# A nanobody against a PIN domain-containing protein from Candidatus Bathyarchaeota

The most distinctive feature of this site is a helical phenylalanine on the target, which several binder loops meet at once. The target is a PIN domain-containing protein from an unclassified Candidatus Bathyarchaeota, and the binder is a nanobody. The complexes and the judgments on binding alike come from computation, read off predicted structures and the scores of their interfaces; nothing here was measured.

Target sequence: MTVLVDTGVLVAFHNTRDLNHDAATRLVKSIAGGEMGPAYTTDYVFDEAVTVALTRTGRPDLAVSLGRFILGQGTPPFMEMVNIDDETFARAWTLFTRHSQRGLSFTDCASLATMETMRIERIASFDTDFDGITSRTA

Starting nanobody sequence: QVQLQESGGGLVQPGGSLRLSCAASGDTFFLNVIGWYRQSPGKQRELVATIDNDGFTYHVYSVKGRFTISRENAKNAWYLQMNSLKPEDTGVYYCHAGFWSGEDSWGQGTQVTVSS

Predicted starting complex, target first:
Amino acid sequence: MTVLVDTGVLVAFHNTRDLNHDAATRLVKSIAGGEMGPAYTTDYVFDEAVTVALTRTGRPDLAVSLGRFILGQGTPPFMEMVNIDDETFARAWTLFTRHSQRGLSFTDCASLATMETMRIERIASFDTDFDGITSRTA
Amino acid sequence: QVQLQESGGGLVQPGGSLRLSCAASGDTFFLNVIGWYRQSPGKQRELVATIDNDGFTYHVYSVKGRFTISRENAKNAWYLQMNSLKPEDTGVYYCHAGFWSGEDSWGQGTQVTVSS
């Protein structure tokens, strides 16, 4: 069993005021404890998560803290960060044109492309727009 | 929930030493940065020292060289060794735990009094 971790889970985990904070904390703890097998994220998710943390809080220290957590700097690493290459980008573009009316972002489609390439079985996400496209855990 | 239990406060003469201890119990899974704060009479609570999971420390200027924070990860405990104590160090010292989730916890405080 394998899992890809979405932006919304990381952002909600790191922000006590997020509506999904408690659910995200339980989910991240389960993933970090190895209960869902090997865990992945992408450099696009990293970019989005850190940027969202900065814009929502206006505090660079909190955005840096989230980035350090994702990279495993000062905490045991539990996610492998996958770099989006040209092949994955092209596949993400195809998926984006197919799913654009569902509200999936390009980052979401890069995650789907990564899941295909690496045979990742589930996405950890609060975004129900993934339902019917891939297996989602929340 | 994390509970913090402090010990080691007391009355000491100028130039003396005290060692404060803090033990964390409960869910420490995402414990990140830990430290000590103090509140002197009539003043706001202020940071004294912090230590992170990698052992990197910070001490405010007024205590640098005299106070040393340390951490014992296996016990979820941290300590403040306070040497060369001065009357201006008098105050209530609070143990603090910060988590990767953005949450934090505080101890109840322990009185440190430095007087002749």

Residues are numbered sequentially along each chain, not by an antibody scheme.

The phenylalanine is target F13. Around it lie target F69, V28 and A32, which are nonpolar, and target K29 and R68, which are positively charged. Target S65, H14 and H21 add polar groups, and a loop through Q73, G74 and T75 borders the site.

In the starting model, CDR1 places binder F30 against target F13, V28, K29 and F69, while binder F29 lies on target K29 and A32. Binder D27 forms a salt bridge with target K29. In CDR2, the side chain of binder N53 hydrogen-bonds to the backbone of target G74. In CDR3, binder W100 covers target F13, R68, F69, G74 and T75, binder S101 touches target F13, and binder E103 hydrogen-bonds to target H21. Each step below is compared with the working design, the best found up to that point.

## 1. W100V

The substitution W100V, in CDR3, is computed to be strongly unfavorable, and the working design stays as it is. The tryptophan lies across target F13, R68, F69, G74 and T75. With valine, the model no longer settles on a reliable pose, so no new contacts can be read. Valine is much smaller and has no aromatic ring, so it probably cannot cover the same surface.

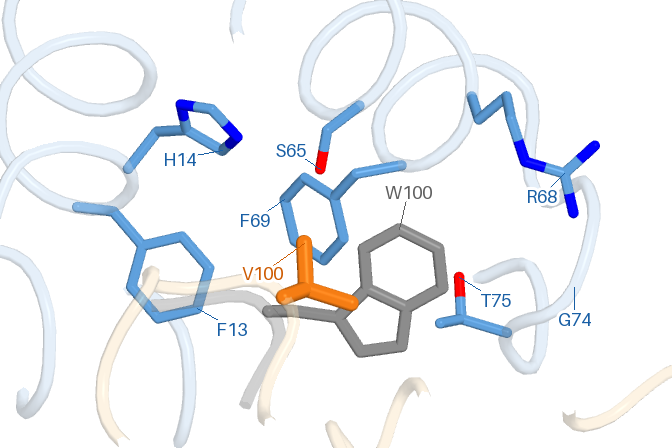
Binder W100V in close-up, with the old side chain in gray, the new one in orange and target residues including F13, R68 and F69 in blue. Each close-up shows one of several predicted models, with close polar atoms joined by dashes; the text goes by what most predictions agree on, which may be fewer bonds.

## 2. D54L

D54L, in CDR2, is computed to be strongly unfavorable and is not carried forward. The aspartate makes only slight contact with target R68, Q73 and G74, and the leucine variant gives no dependable pose to compare. One plausible reason is charge: an acid suits the neighborhood of the positive target R68, and leucine offers it nothing equivalent.

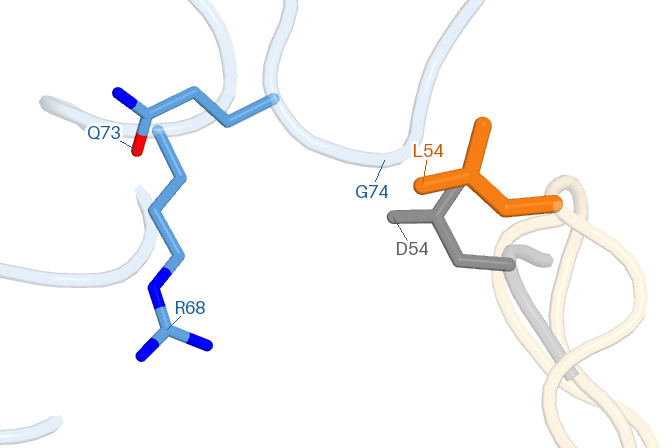
Binder D54L in close-up, with target R68, Q73 and G74.

## 3. E103Y

At the far end of CDR3, E103Y is computed to be unfavorable, so the glutamate remains. It hydrogen-bonds to target H21 and rests on target T16, although it also sits near target D22, which carries the same negative charge. The tyrosine model is too uncertain to show what replaces these contacts. The result suggests that the acid's link to H21 matters more than the repulsion from D22.

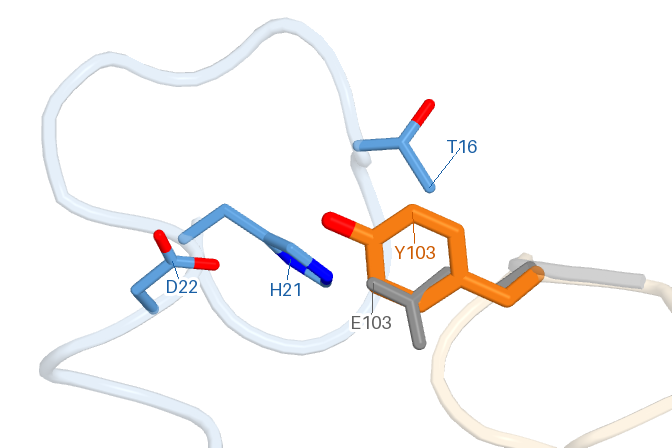
Binder E103Y in close-up, with target T16, H21 and D22.

## 4. D27P

D27P, in CDR1, is computed to be strongly unfavorable, and the working design is unchanged. Binder D27 holds a salt bridge with target K29. Proline has no charge and cannot form one, which probably accounts for at least part of the loss. Its placement is not predicted with confidence, so the new surroundings remain unknown.

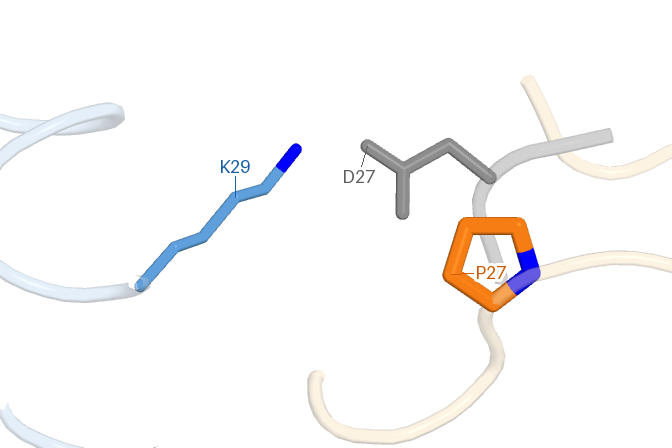
Binder D27P in close-up, with target K29.

## 5. F29E

F29E, also in CDR1, is computed to be unfavorable and is dropped. The phenylalanine lies against target K29 and A32. Glutamate could in principle attract the lysine, but the prediction gives no trustworthy pose in which to see that. The likely cost is the nonpolar contact, which a charged side chain replaces poorly beside an alanine.

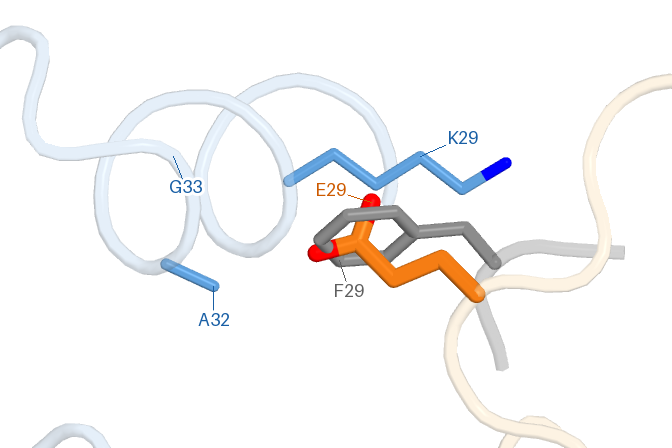
Binder F29E in close-up, with target K29, A32 and G33.

## 6. S101G

In CDR3, S101G is computed to be unfavorable, and the serine stays. Its small side chain touches target F13. Glycine has no side chain to make that contact, which may explain the result, though the variant's own pose is not reliable enough to confirm it.

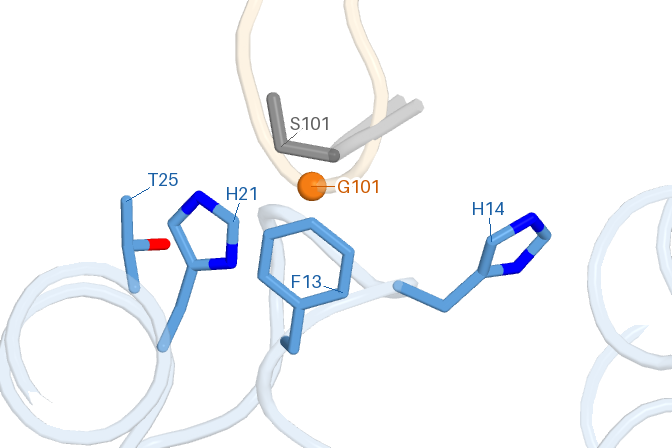
Binder S101G in close-up, the variant laid onto the earlier design's pose, with target F13, H14, H21 and T25.

## 7. F30L

F30L is computed to be unfavorable, so the phenylalanine is kept. In the working design it reaches target F13, V28, K29 and F69, at the center of the nonpolar patch. Leucine is also nonpolar, but it lacks the aromatic ring, and that is the likeliest source of the loss. Its contacts cannot be read with confidence.

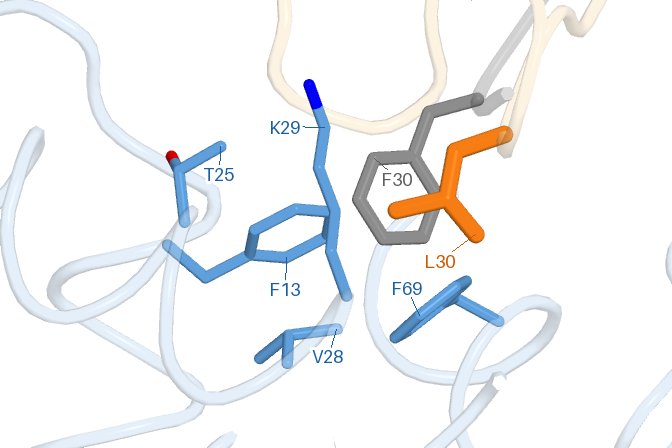
Binder F30L in close-up, with target F13, T25, V28, K29 and F69.

## 8. N32E

N32E, in CDR1, is computed to be favorable, and it enters the working design. The asparagine has only a marginal contact with target S65, whereas the glutamate hydrogen-bonds to it. Elsewhere, the backbone of binder W100 gains a hydrogen bond to target H14. The longer, acidic side chain probably serves the polar serine better.

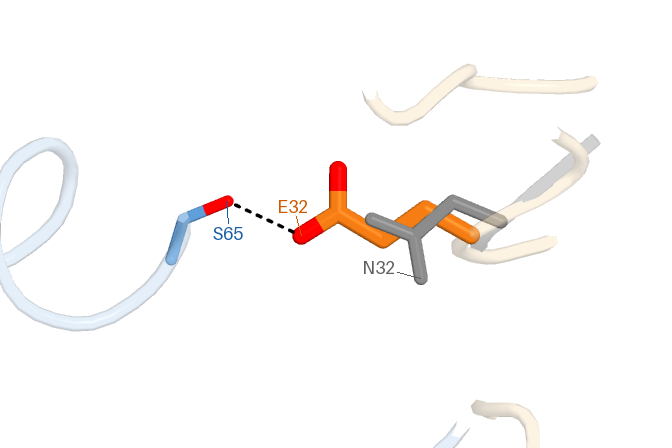
Binder N32E in close-up, with target S65.

## 9. D27G/F29W/E32Q

Three CDR1 substitutions made together, D27G/F29W/E32Q, are computed to be strongly unfavorable, and none is kept. Before them, binder D27 pairs with target K29, F29 lies on target A32, and E32 hydrogen-bonds to target S65. Afterwards none of the three positions has a pose worth reading. Glycine certainly removes the charge that pairs with K29, but the step does not show how the loss divides among the three.

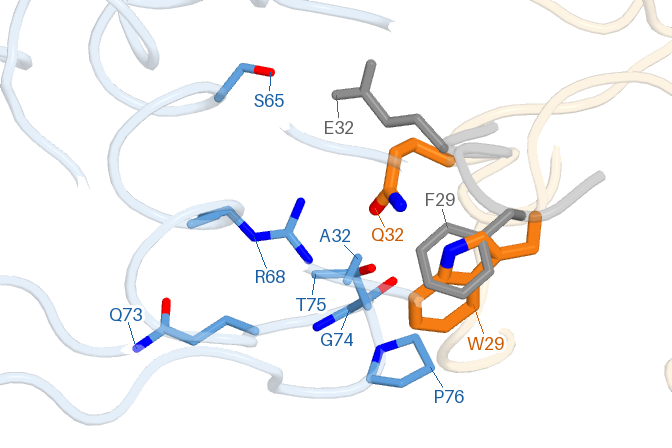
Binder F29W and E32Q in close-up, the variant laid onto the earlier design's pose, with target residues including A32, S65, R68 and G74.

## 10. W100F

W100F is computed to be favorable and is carried forward. The tryptophan covers target F13, S65, R68, F69, G74 and T75, and its backbone hydrogen-bonds to target H14. The phenylalanine keeps most of that surface but gives up R68 and the backbone bond, while binder F30 gains contact with target A32. A smaller ring that is still aromatic may fit better here, though the contacts alone do not settle why.

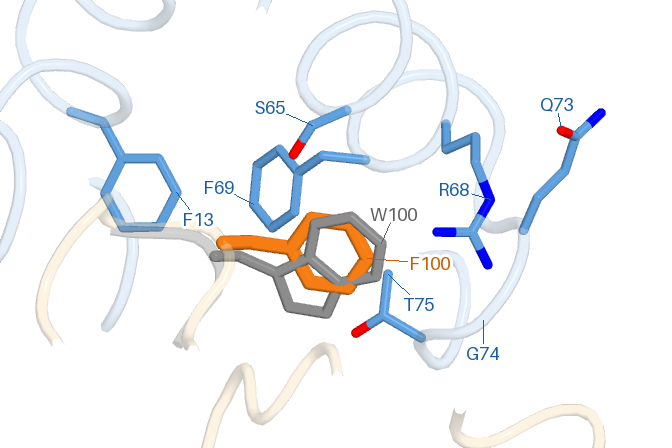
Binder W100F in close-up, with target residues including F13, S65, R68, F69 and T75.

## 11. F29L

F29L is computed to be favorable, and leucine joins the working design. Phenylalanine touches target K29 and A32; leucine keeps K29 and loses A32. The contacts therefore do not explain the gain. Leucine does remain nonpolar, and its smaller size may suit this edge of the site.

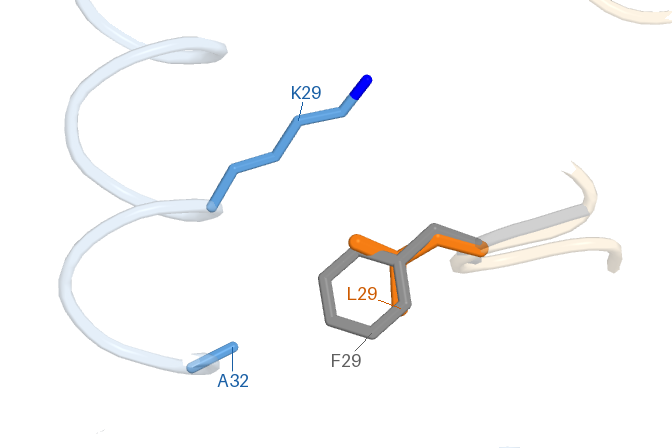
Binder F29L in close-up, with target K29 and A32.

## 12. V33A/N53G/G98L

The combination V33A/N53G/G98L, spread over all three CDRs, is computed to be favorable, and all three substitutions are carried forward. Neither binder position 33 nor 98 has a steady target contact before or after. At position 53, glycine gives up the asparagine's hydrogen bond to the backbone of target G74 and keeps only a slight touch. In exchange, the side chain of binder D54 now bonds to that backbone, and binder D52 forms a salt bridge with target R68. Binder F100 loses its contact with G74. The new acid contacts may account for the gain, but no single substitution can be credited.

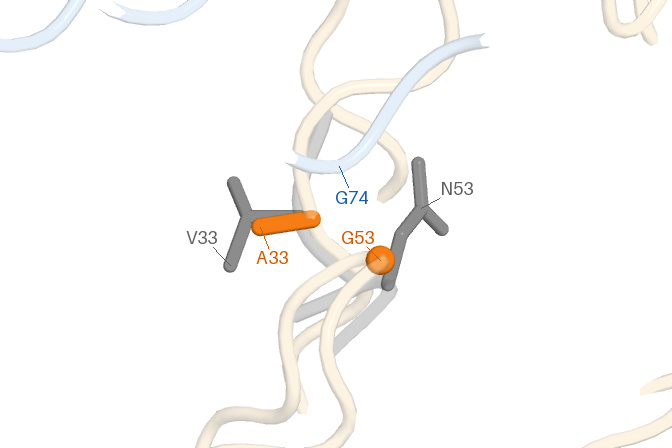
Binder V33A and N53G in close-up, with target G74.

## 13. G102N

G102N, in CDR3, is computed to be neither favorable nor unfavorable, and the working design keeps its glycine. The glycine lies only lightly against target H14 and T16. Asparagine adds a side-chain hydrogen bond to the backbone of H14, yet the prediction shows no clear benefit, and the contacts do not say why.

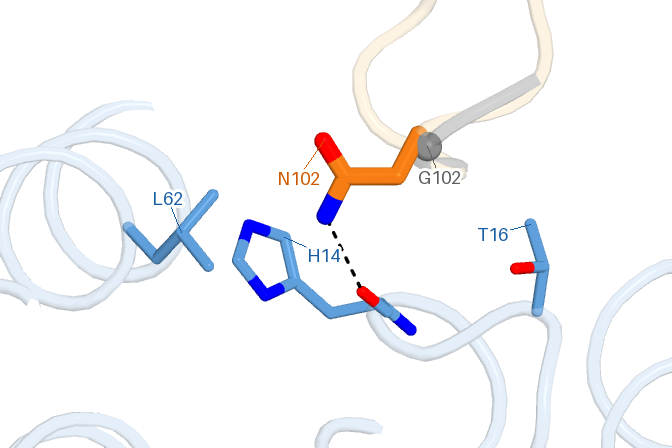
Binder G102N in close-up, with target H14, T16 and L62.

## 14. D104E

D104E is likewise computed to be neutral, and the aspartate stays. Neither side chain has a steady contact with the target. The charge is the same and only the length differs, so a flat result is unsurprising.

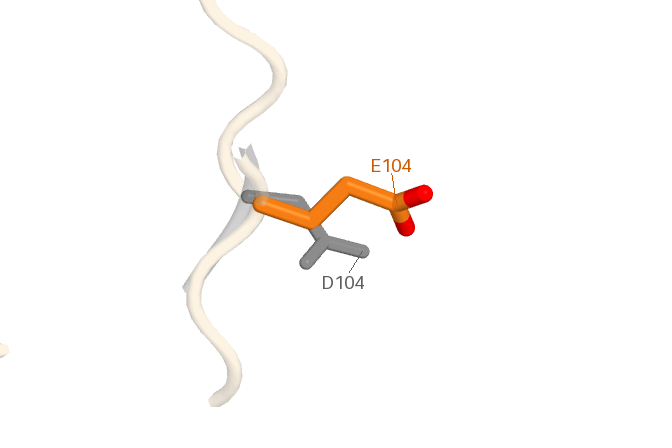
Binder D104E in close-up, with no target residue close enough to be drawn.

## 15. E32Y

E32Y is computed to be unfavorable, so glutamate remains at position 32. Its hydrogen bond to target S65 disappears, and the tyrosine only grazes S65 and R68. The larger aromatic side chain does not replace the bond, and it also removes a negative charge near the positive R68.

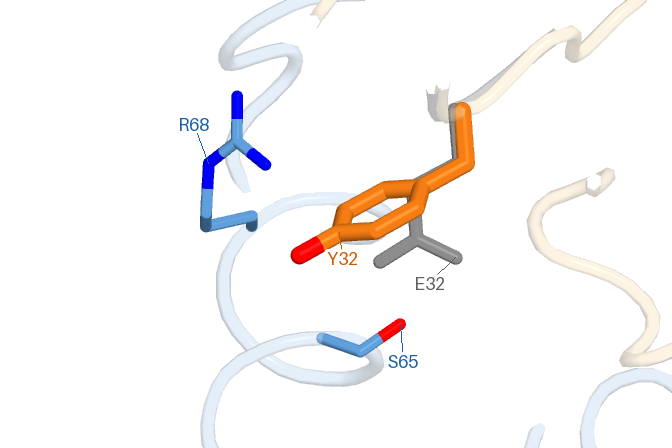
Binder E32Y in close-up, with target S65 and R68.

## 16. F30I

F30I is computed to be strongly unfavorable and is rejected. The phenylalanine touches target F13, V28, K29, A32, F69 and F78; isoleucine keeps only F13, K29 and F69. The effects spread: binder D27 loses its salt bridge with K29, L29 moves off K29, and F100 moves off R68. New contacts, a backbone hydrogen bond from L29 to target T75 and contact between F100 and F13, do not make up for this. The smaller, non-aromatic side chain probably fills the patch less well.

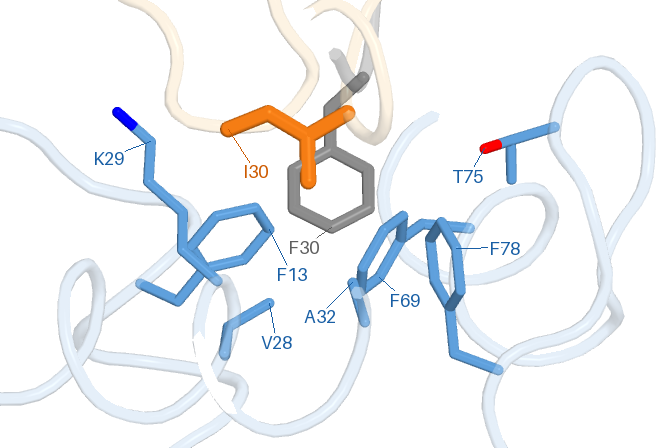
Binder F30I in close-up, with target residues including F13, V28, K29, A32, F69 and F78.

## The final design

The design left standing after step 12 is the overall best, and it is computed to be far more favorable than the start. It carries F29L, N32E, V33A, N53G, G98L and W100F.

Final nanobody sequence: QVQLQESGGGLVQPGGSLRLSCAASGDTLFLEAIGWYRQSPGKQRELVATIDGDGFTYHVYSVKGRFTISRENAKNAWYLQMNSLKPEDTGVYYCHALFFSGEDSWGQGTQVTVSS

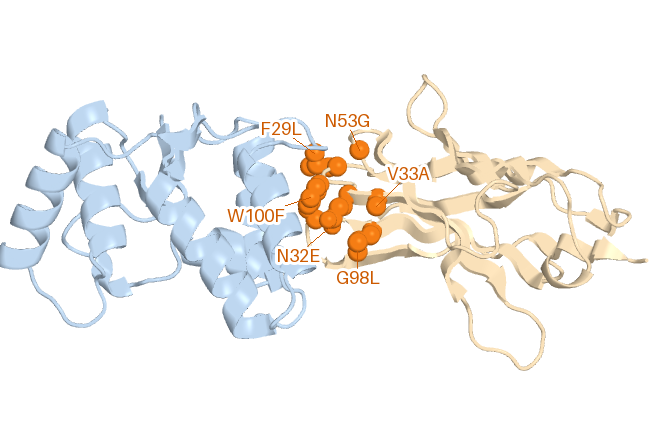
The whole final complex, with the target in pale blue, the binder in pale orange and the side chains that differ from the start as orange spheres.

## What this target wants from a binder

The predictions favor aromatic side chains over the nonpolar patch around target F13 and F69. At binder position 30, phenylalanine is preferred to both leucine and isoleucine. At position 100, phenylalanine is preferred to tryptophan, and valine does badly. Position 29, at the edge by target K29, is different: leucine is favored over phenylalanine, and glutamate is disfavored. Tryptophan there was tried only alongside other changes.

Around the patch, the predictions favor acids facing the target's positive and polar groups. Binder D27 pairs with target K29, and replacing it with proline is costly. Binder D54 meets target R68 and the backbone of G74, and leucine is a poor substitute. Binder D52 also pairs with R68, though it was never varied. Glutamate at 32 suits target S65 better than asparagine or tyrosine, and glutamate at 103 suits target H21 better than tyrosine.

Small details count too: serine at 101, against target F13, is favored over glycine. Positions 102 and 104 appear tolerant of the one change tried at each. The value of alanine at 33, glycine at 53 and leucine at 98 is known only for the three together.

What the predictions advise against is trimming the central aromatics to aliphatic side chains, or removing the acids that face K29, R68, S65 and H21.